Interviewer: What is the target?

Designer: It is uL29, a protein of the large ribosomal subunit, from Bacteroidota. The site is mostly helical, with both nonpolar and charged side chains. Every structure and outcome here is computed, not measured.

Interviewer: The target sequence is: MTIKETKEEIRGLDDAALATKIAEQQTALQRLKFSHAISQIENPSSIRDAKRMVARLKTEQTARQIAKSK

The starting nanobody, numbered sequentially along its chain, is: DVQLVESGGGLVQAGGSLRVSCAASGRTSSIYVTGWFRQAPGKEREFVAAIDLFLFRTYYADSVKGRFTISRDSAKNTVYLQMNSLKPEDTAVYYCAADLRVENLNPRRPENYNYWGQGTQVTVSS

Predicted complex (target, then binder):
């Protein structure tokens, strides 16, 4: 997916859906780390990419909180 | 639960283009992977394309790379498959499928999908 498509996907989540997405992404990241520790997954870059996605989702959530306090 | 409804199938001449759609309803925020599969008469269901909202990646079967594009409109909860340069071999019933498990590591396997649409017929005439 392009950067623009990814941004549109994230912006399409309402506040409740965004919070749920963050929690689910973090749970899935933990599961992926566990799988890697047991059997060394073929694509370890997936862990880095998942971490980046969590960070981008949290950045959007923070931006929404700032907008509400103004 | 999730319901999936495909649309946009039809008859098109070889070399033509068609866009099929997969509209999702229900608990759509729980969908992490949407896939397109197709089945021609007398053949097994085969993978076409998938979009993954865990790693934000797209996947294509080798037979469709460069011709088909999967995309999503998040506002409509709809996944599209744009099919260009169509061939008679692309004739099939096209199914969309969804998986709610966030760690679906192989979106190419139909057994990894819990929800399926009813299918839409695509016919490519020579």
């Amino acid at each position: 997916m392009t950067i623009k498509e990814t941004k549109e996907e994230i912006r399409g989540l309402d506040d409740a859906a965004l919070a749920t997405k963050i929690a689910e992404q973090q749970t899935a990241l933990q599961r992926l780390k566990f799988s890697h520790a047991i059997s060394q997954i073929e694509n370890p870059s997936s862990i880095r990419d998942a971490k980046r996605m969590v960070a981008r989702l949290k950045t959007e959530q923070t931006a929404r909180q700032i907008a509400k306090s103004k | 639960d999730v319901q999936l409804v495909e649309s946009g199938g039809g008859l098109v001449q070889a070399g033509g283009s068609l866009r099929v759609s997969c509209a999702a309803s229900g608990r759509t925020s729980s969908i992490y992977v949407t896939g397109w599969f197709r089945q021609a008469p007398g053949k097994e269901r085969e993978f076409v394309a998938a979009i993954d909202l865990f790693l934000f990646r797209t996947y294509y079967a080798d037979s469709v790379k460069g011709r088909f594009t999967i995309s999503r409109d998040s506002a409509k909860n709809t996944v599209y498959l744009q099919m260009n340069s169509l061939k008679p071999e692309d004739t099939a019933v096209y199914y969309c499928a969804a998986d709610l498990r966030v760690e679906n590591l192989n979106p190419r396997r139909p057994e990894n999908y819990n929800y399926w649409g009813q299918g839409t017929q695509v016919t490519v005439s020579s």

How do they meet?

Designer: Mainly through the binder's CDR2, which lies against target residues including Met1, Glu9, Gln25 and Ala50. CDR1 reaches the target's Lys21 and Glu24, and CDR3 its Ala28, Arg31 and Leu32.

Interviewer: What would you expect F54H, in CDR2, to do to binding?

Designer: Probably weaken it greatly. The binder's Phe54 rests against target Gln25, Ala28 and Ala50, and its backbone hydrogen-bonds to Gln25. Histidine yields no reliable pose, perhaps because a polar ring suits those alanines poorly.

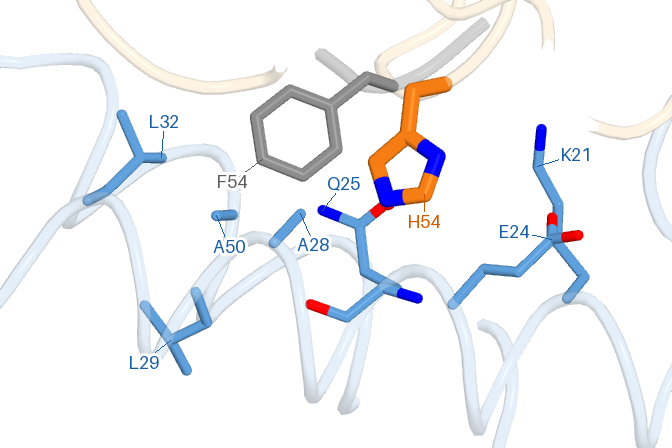
F54H near target Gln25, Ala28 and Ala50, with the old side chain gray, the new orange and target residues blue. These views use one predicted model apiece and draw its polar contacts as dashes; some don't hold up in repeat predictions, and the text doesn't count them.

Interviewer: Does F54N with V102H lose or gain affinity?

Designer: It loses heavily in the prediction. Both the binder's Phe54 and its CDR3 Val102 touch target Ala28, and with polar replacements the complex has no dependable arrangement. The loss can't be divided between the edits.

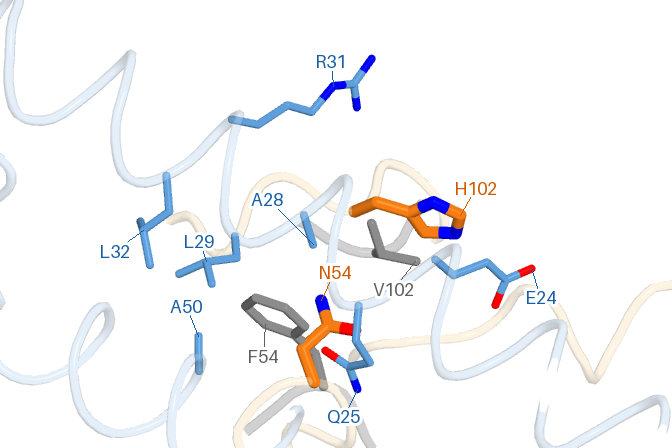
F54N and V102H near target Gln25, Ala28 and Leu32.

Interviewer: Does L55Y tend to improve or spoil binding?

Designer: It tends to spoil predicted binding. The binder's Leu55, in CDR2, sits against target Ser46, Asp49 and Ala50. Tyrosine meets target Leu32 instead, while the binder's Val102 and Leu105 lose their contacts with target Ala28 and Leu32. The larger ring may be displacing CDR3.

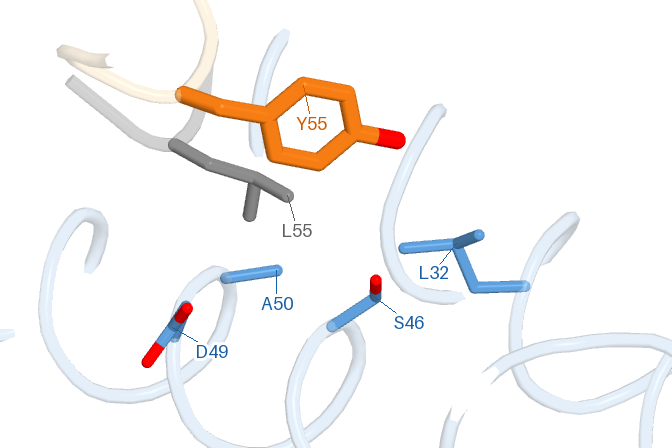
L55Y near target Leu32, Ser46, Asp49 and Ala50.

Interviewer: If we make F54R, do we lose affinity?

Designer: Yes, predicted affinity falls sharply, and no convincing pose emerges. Arginine puts a charge where the ring meets target Ala28 and Ala50, and burying it there is probably costly.

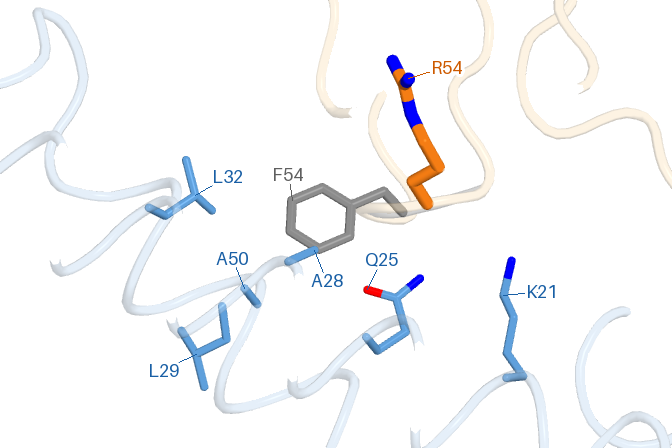
F54R near target Gln25, Ala28 and Ala50.

Interviewer: What do you expect from F56K, also in CDR2?

Designer: Much weaker predicted binding. The binder's Phe56 nestles against target Met1, Thr6, Glu9 and Met53, whereas lysine leaves the pose uncertain. A possible attraction to Glu9 apparently can't replace a broad ring against methionines.

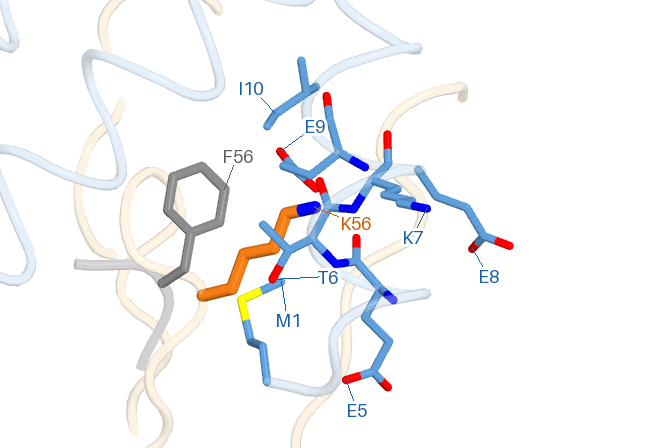
F56K laid onto the earlier design's pose, near target Met1, Thr6 and Glu9.

Interviewer: Does R101N, in CDR3, lose or gain affinity?

Designer: It gains predicted affinity and becomes the best design so far. Neither side chain touches the target consistently. Elsewhere, the binder's Phe56 adds target Ile10, and its Thr58 hydrogen-bonds to the backbone of target Met1. The binder's Tyr32 loses a hydrogen bond to target Glu24, and its Glu103 a salt bridge to target Arg31. The effect seems indirect, and these contacts don't settle its cause.

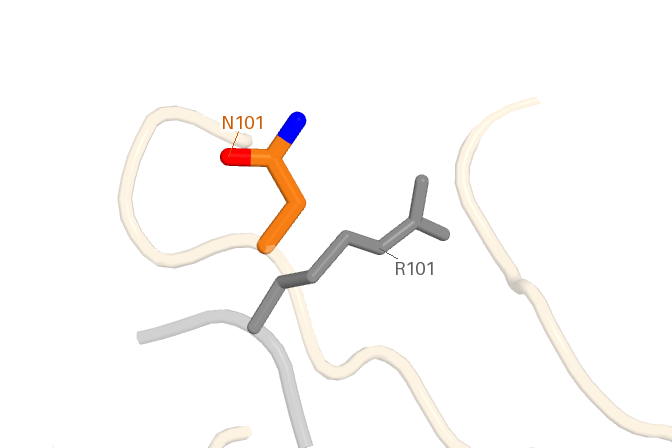
R101N, with no target residue close enough to draw.

Interviewer: With R101N carried forward, does L53G improve or spoil binding?

Designer: It is predicted to spoil it. Glycine keeps this CDR2 position's backbone hydrogen bond to target Lys21 but gives up leucine's contact with target Glu9. The binder's Val102 also leaves target Ala28. Lost packing and a looser loop could both contribute.

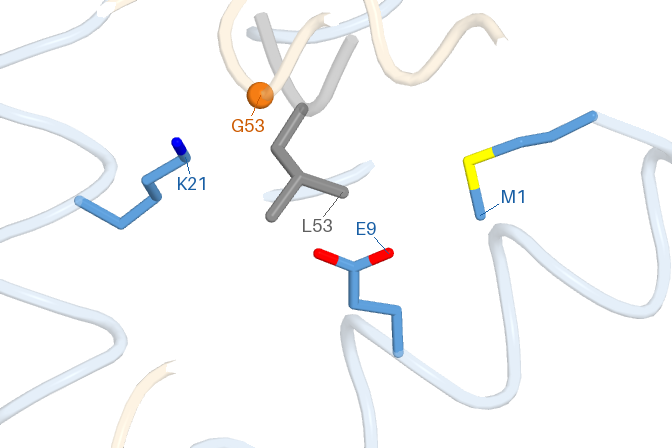
L53G near target Met1, Glu9 and Lys21.

Interviewer: If we make F54Q, does affinity drop?

Designer: Yes, steeply, by the prediction. In the best design so far, the binder's Phe54 also reaches target Leu32. Glutamine gives no trustworthy pose, which suggests that even an uncharged polar group is a poor substitute.

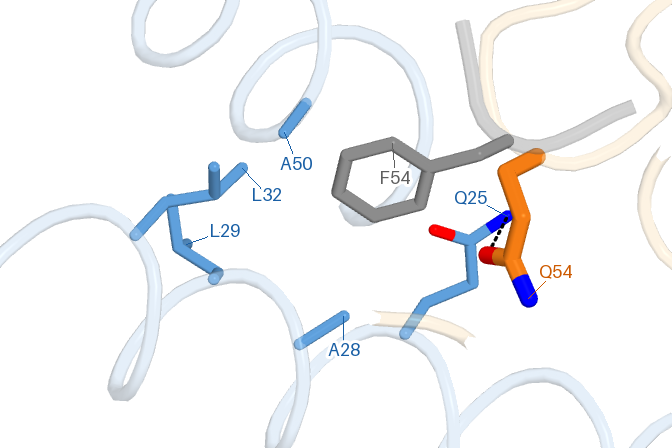
F54Q near target Gln25, Ala28, Leu32 and Ala50.

Interviewer: What should L53Y do to binding?

Designer: Probably weaken it. Like glycine, tyrosine keeps the backbone bond to target Lys21 and loses the contact with target Glu9. With smaller and larger residues both faring worse, leucine's shape seems to matter.

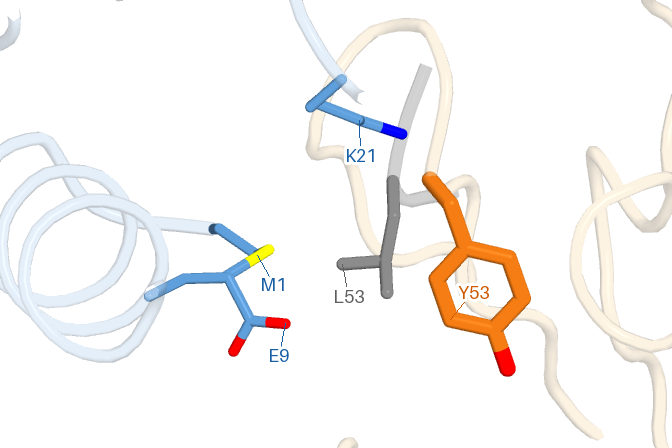
L53Y near target Met1, Glu9 and Lys21.

Interviewer: Does the F54W variant lose or gain?

Designer: It loses a great deal of predicted affinity, and its placement is unresolved. Tryptophan is aromatic too, but its double ring may not fit between target Gln25, Ala28, Leu32 and Ala50.

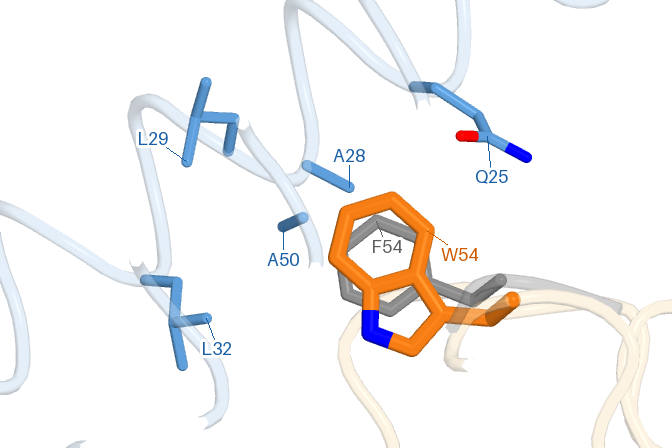
F54W near target Gln25, Ala28, Leu32 and Ala50.

Interviewer: Does F54Y tend to help or harm?

Designer: It harms predicted binding severely, again without a reliable pose. Tyrosine only adds a hydroxyl, so I infer that the space around the ring's tip lacks room or a hydrogen-bonding partner for it.

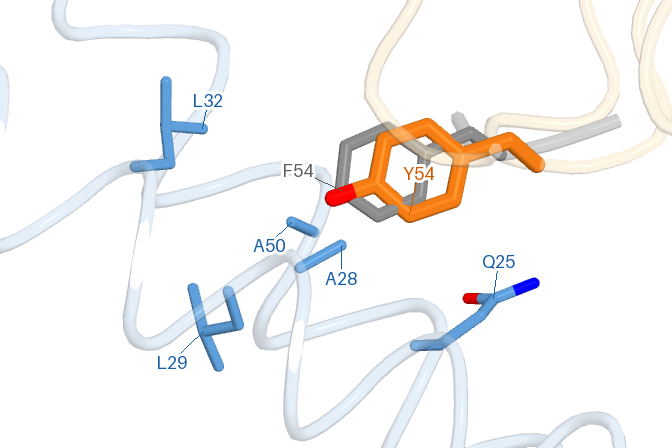
F54Y near target Gln25, Ala28, Leu32 and Ala50.

Interviewer: If we make Y32L and D99N together, do we lose affinity?

Designer: No, we are predicted to gain it, and this becomes the best design so far. At the binder's position 32, in CDR1, tyrosine grazes target Glu24 and Gln25, while leucine just brushes Ala28. Position 99, in CDR3, has no lasting contact either way. The binder's Phe54, Leu55 and Val102 add target Leu29, Ser46 and Arg31 respectively, though its Thr58 lets go of target Met1. The loops may settle more snugly, but neither edit can be credited alone.

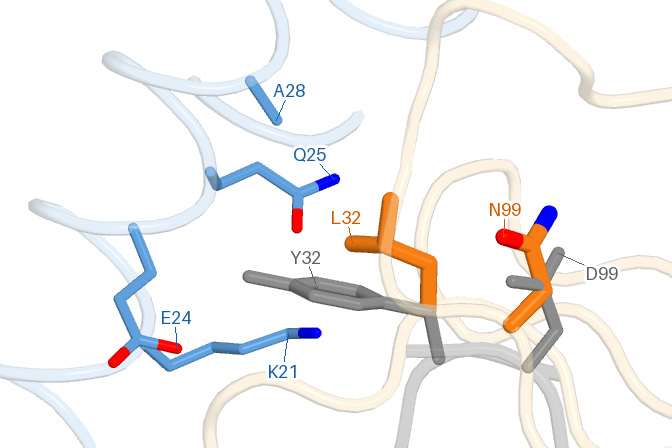
Y32L and D99N, with target Lys21, Glu24, Gln25 and Ala28.

Interviewer: Keeping those, what would you expect from S29Y with R57Y?

Designer: Probably weaker binding. In CDR1, the binder's Ser29 hydrogen-bonds to target Glu24, and tyrosine leans on target Thr20 instead. In CDR2, its Arg57 forms a salt bridge with target Asp49, which tyrosine reduces to a hydrogen bond. The binder's Phe56 gains a backbone bond with target Met1, and its Thr58 touches Met1 again, but apparently that doesn't compensate. Either edit could be responsible.

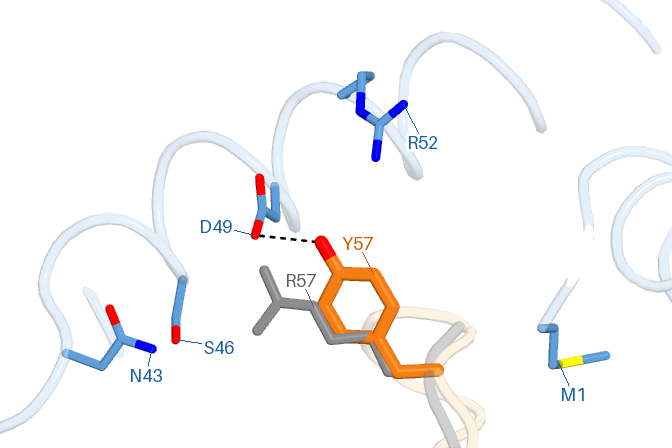
R57Y near target Ser46, Asp49 and Arg52.

Interviewer: Does F54L lose or gain affinity?

Designer: The predicted loss is large. Phenylalanine now contacts target Gln25, Ala28, Leu29, Leu32 and Ala50, while leucine only skims Gln25, Ala28, Ala50 and Met53, without the backbone hydrogen bond. Being nonpolar seems insufficient without the ring's size and flatness.

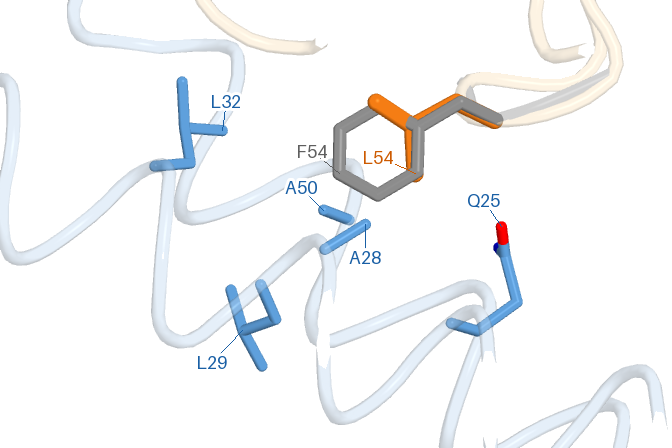
F54L near target Gln25, Ala28, Leu29, Leu32 and Ala50.

Interviewer: Does I51W, in CDR2, improve or spoil binding?

Designer: It improves predicted binding, making it the best design so far. Isoleucine touches only target Met1. Tryptophan covers Met1, Glu5 and Glu9 and hydrogen-bonds to Glu9, so its broad ring and NH group plausibly suit this partly acidic surface. The binder's Phe56 also gains target Lys21, and its Thr58 lies against target Met1 and bonds to its backbone again.

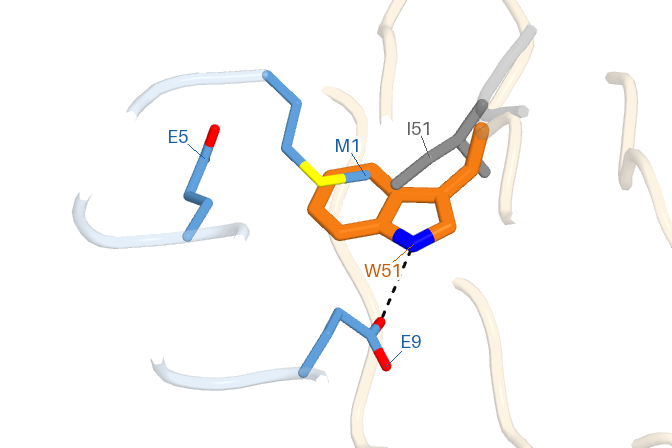
I51W near target Met1, Glu5 and Glu9.

Interviewer: If we add L55Q to that design, do we lose affinity?

Designer: Yes, predicted affinity falls a long way. Leucine rests on target Asp49 and Ala50, but glutamine merely grazes target Met53. The binder's Phe54 and Val102 lose target Leu32, and its Phe56 loses target Lys21, although its framework Arg72 gains packing against target Glu9. Given the tyrosine result too, a compact nonpolar residue here may keep its neighbours seated.

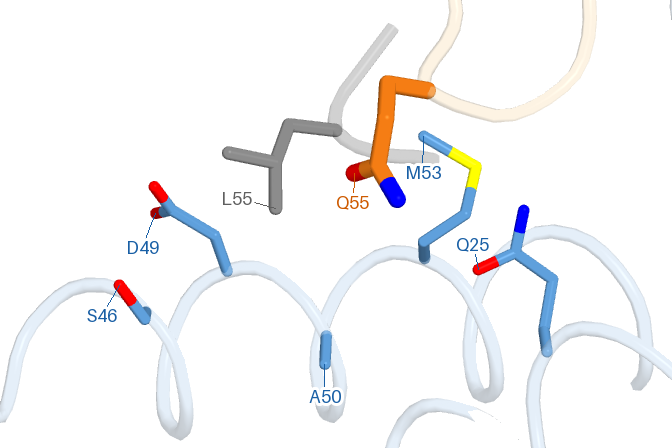
L55Q near target Asp49, Ala50 and Met53.

Interviewer: What would F56K do in this background?

Designer: Probably weaken binding greatly, as before. The binder's Phe56 now spans target Met1, Thr6, Glu9, Ile10, Lys21 and Met53, and lysine again gives no settled pose. The accumulated edits don't appear to make this ring dispensable.

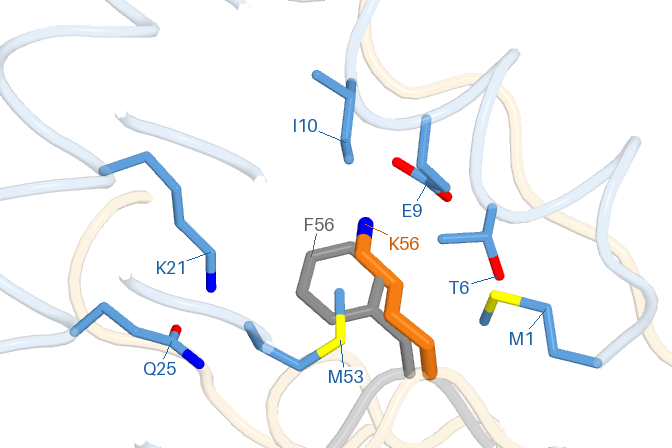
F56K laid onto the earlier design's pose, near target Met1, Ile10, Lys21 and Met53.

Interviewer: Which design is best overall?

Designer: The one carrying Y32L, I51W, D99N and R101N. It is predicted to bind far better than the start, with a confidently modelled interface.

Its sequence is: DVQLVESGGGLVQAGGSLRVSCAASGRTSSILVTGWFRQAPGKEREFVAAWDLFLFRTYYADSVKGRFTISRDSAKNTVYLQMNSLKPEDTAVYYCAANLNVENLNPRRPENYNYWGQGTQVTVSS

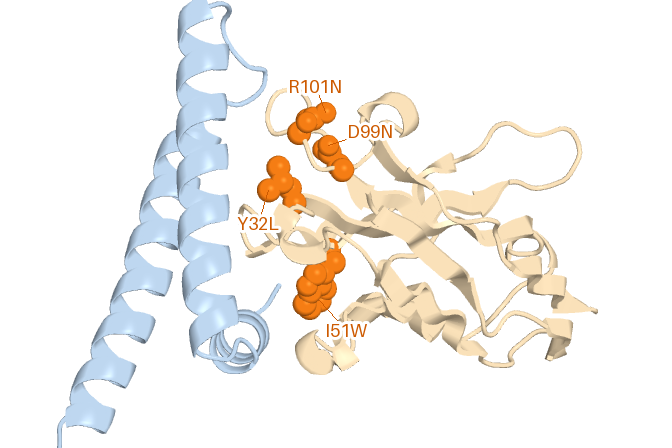
The final complex, with the target pale blue, the binder pale orange and side chains that differ from the start as orange spheres.

Interviewer: What does this target want from a binder?

Designer: The predictions favor a largely nonpolar CDR2. The binder's Phe54 fits among target Gln25, Ala28, Leu29, Leu32 and Ala50, and its Phe56 spans the surface around target Met1, Ile10 and Met53. Leucines at binder positions 53 and 55 flank Phe54, and tryptophan at 51 offers both packing and a hydrogen bond to target Glu9.

Around that core, the modelled binder pairs Arg57, Arg72 and Arg109 with target Asp49, Glu9 and Glu42 respectively, and sets Val102 and Leu105 against target Leu32, though none of these is tested alone. The predictions also favor asparagine at binder position 101, and leucine at 32 together with asparagine at 99, despite little direct contact.

At the binder's positions, they argue against every replacement tried at 54, even aromatic ones, and against lysine at 56, glycine or tyrosine at 53, tyrosine or glutamine at 55, and paired tyrosines at 29 and 57.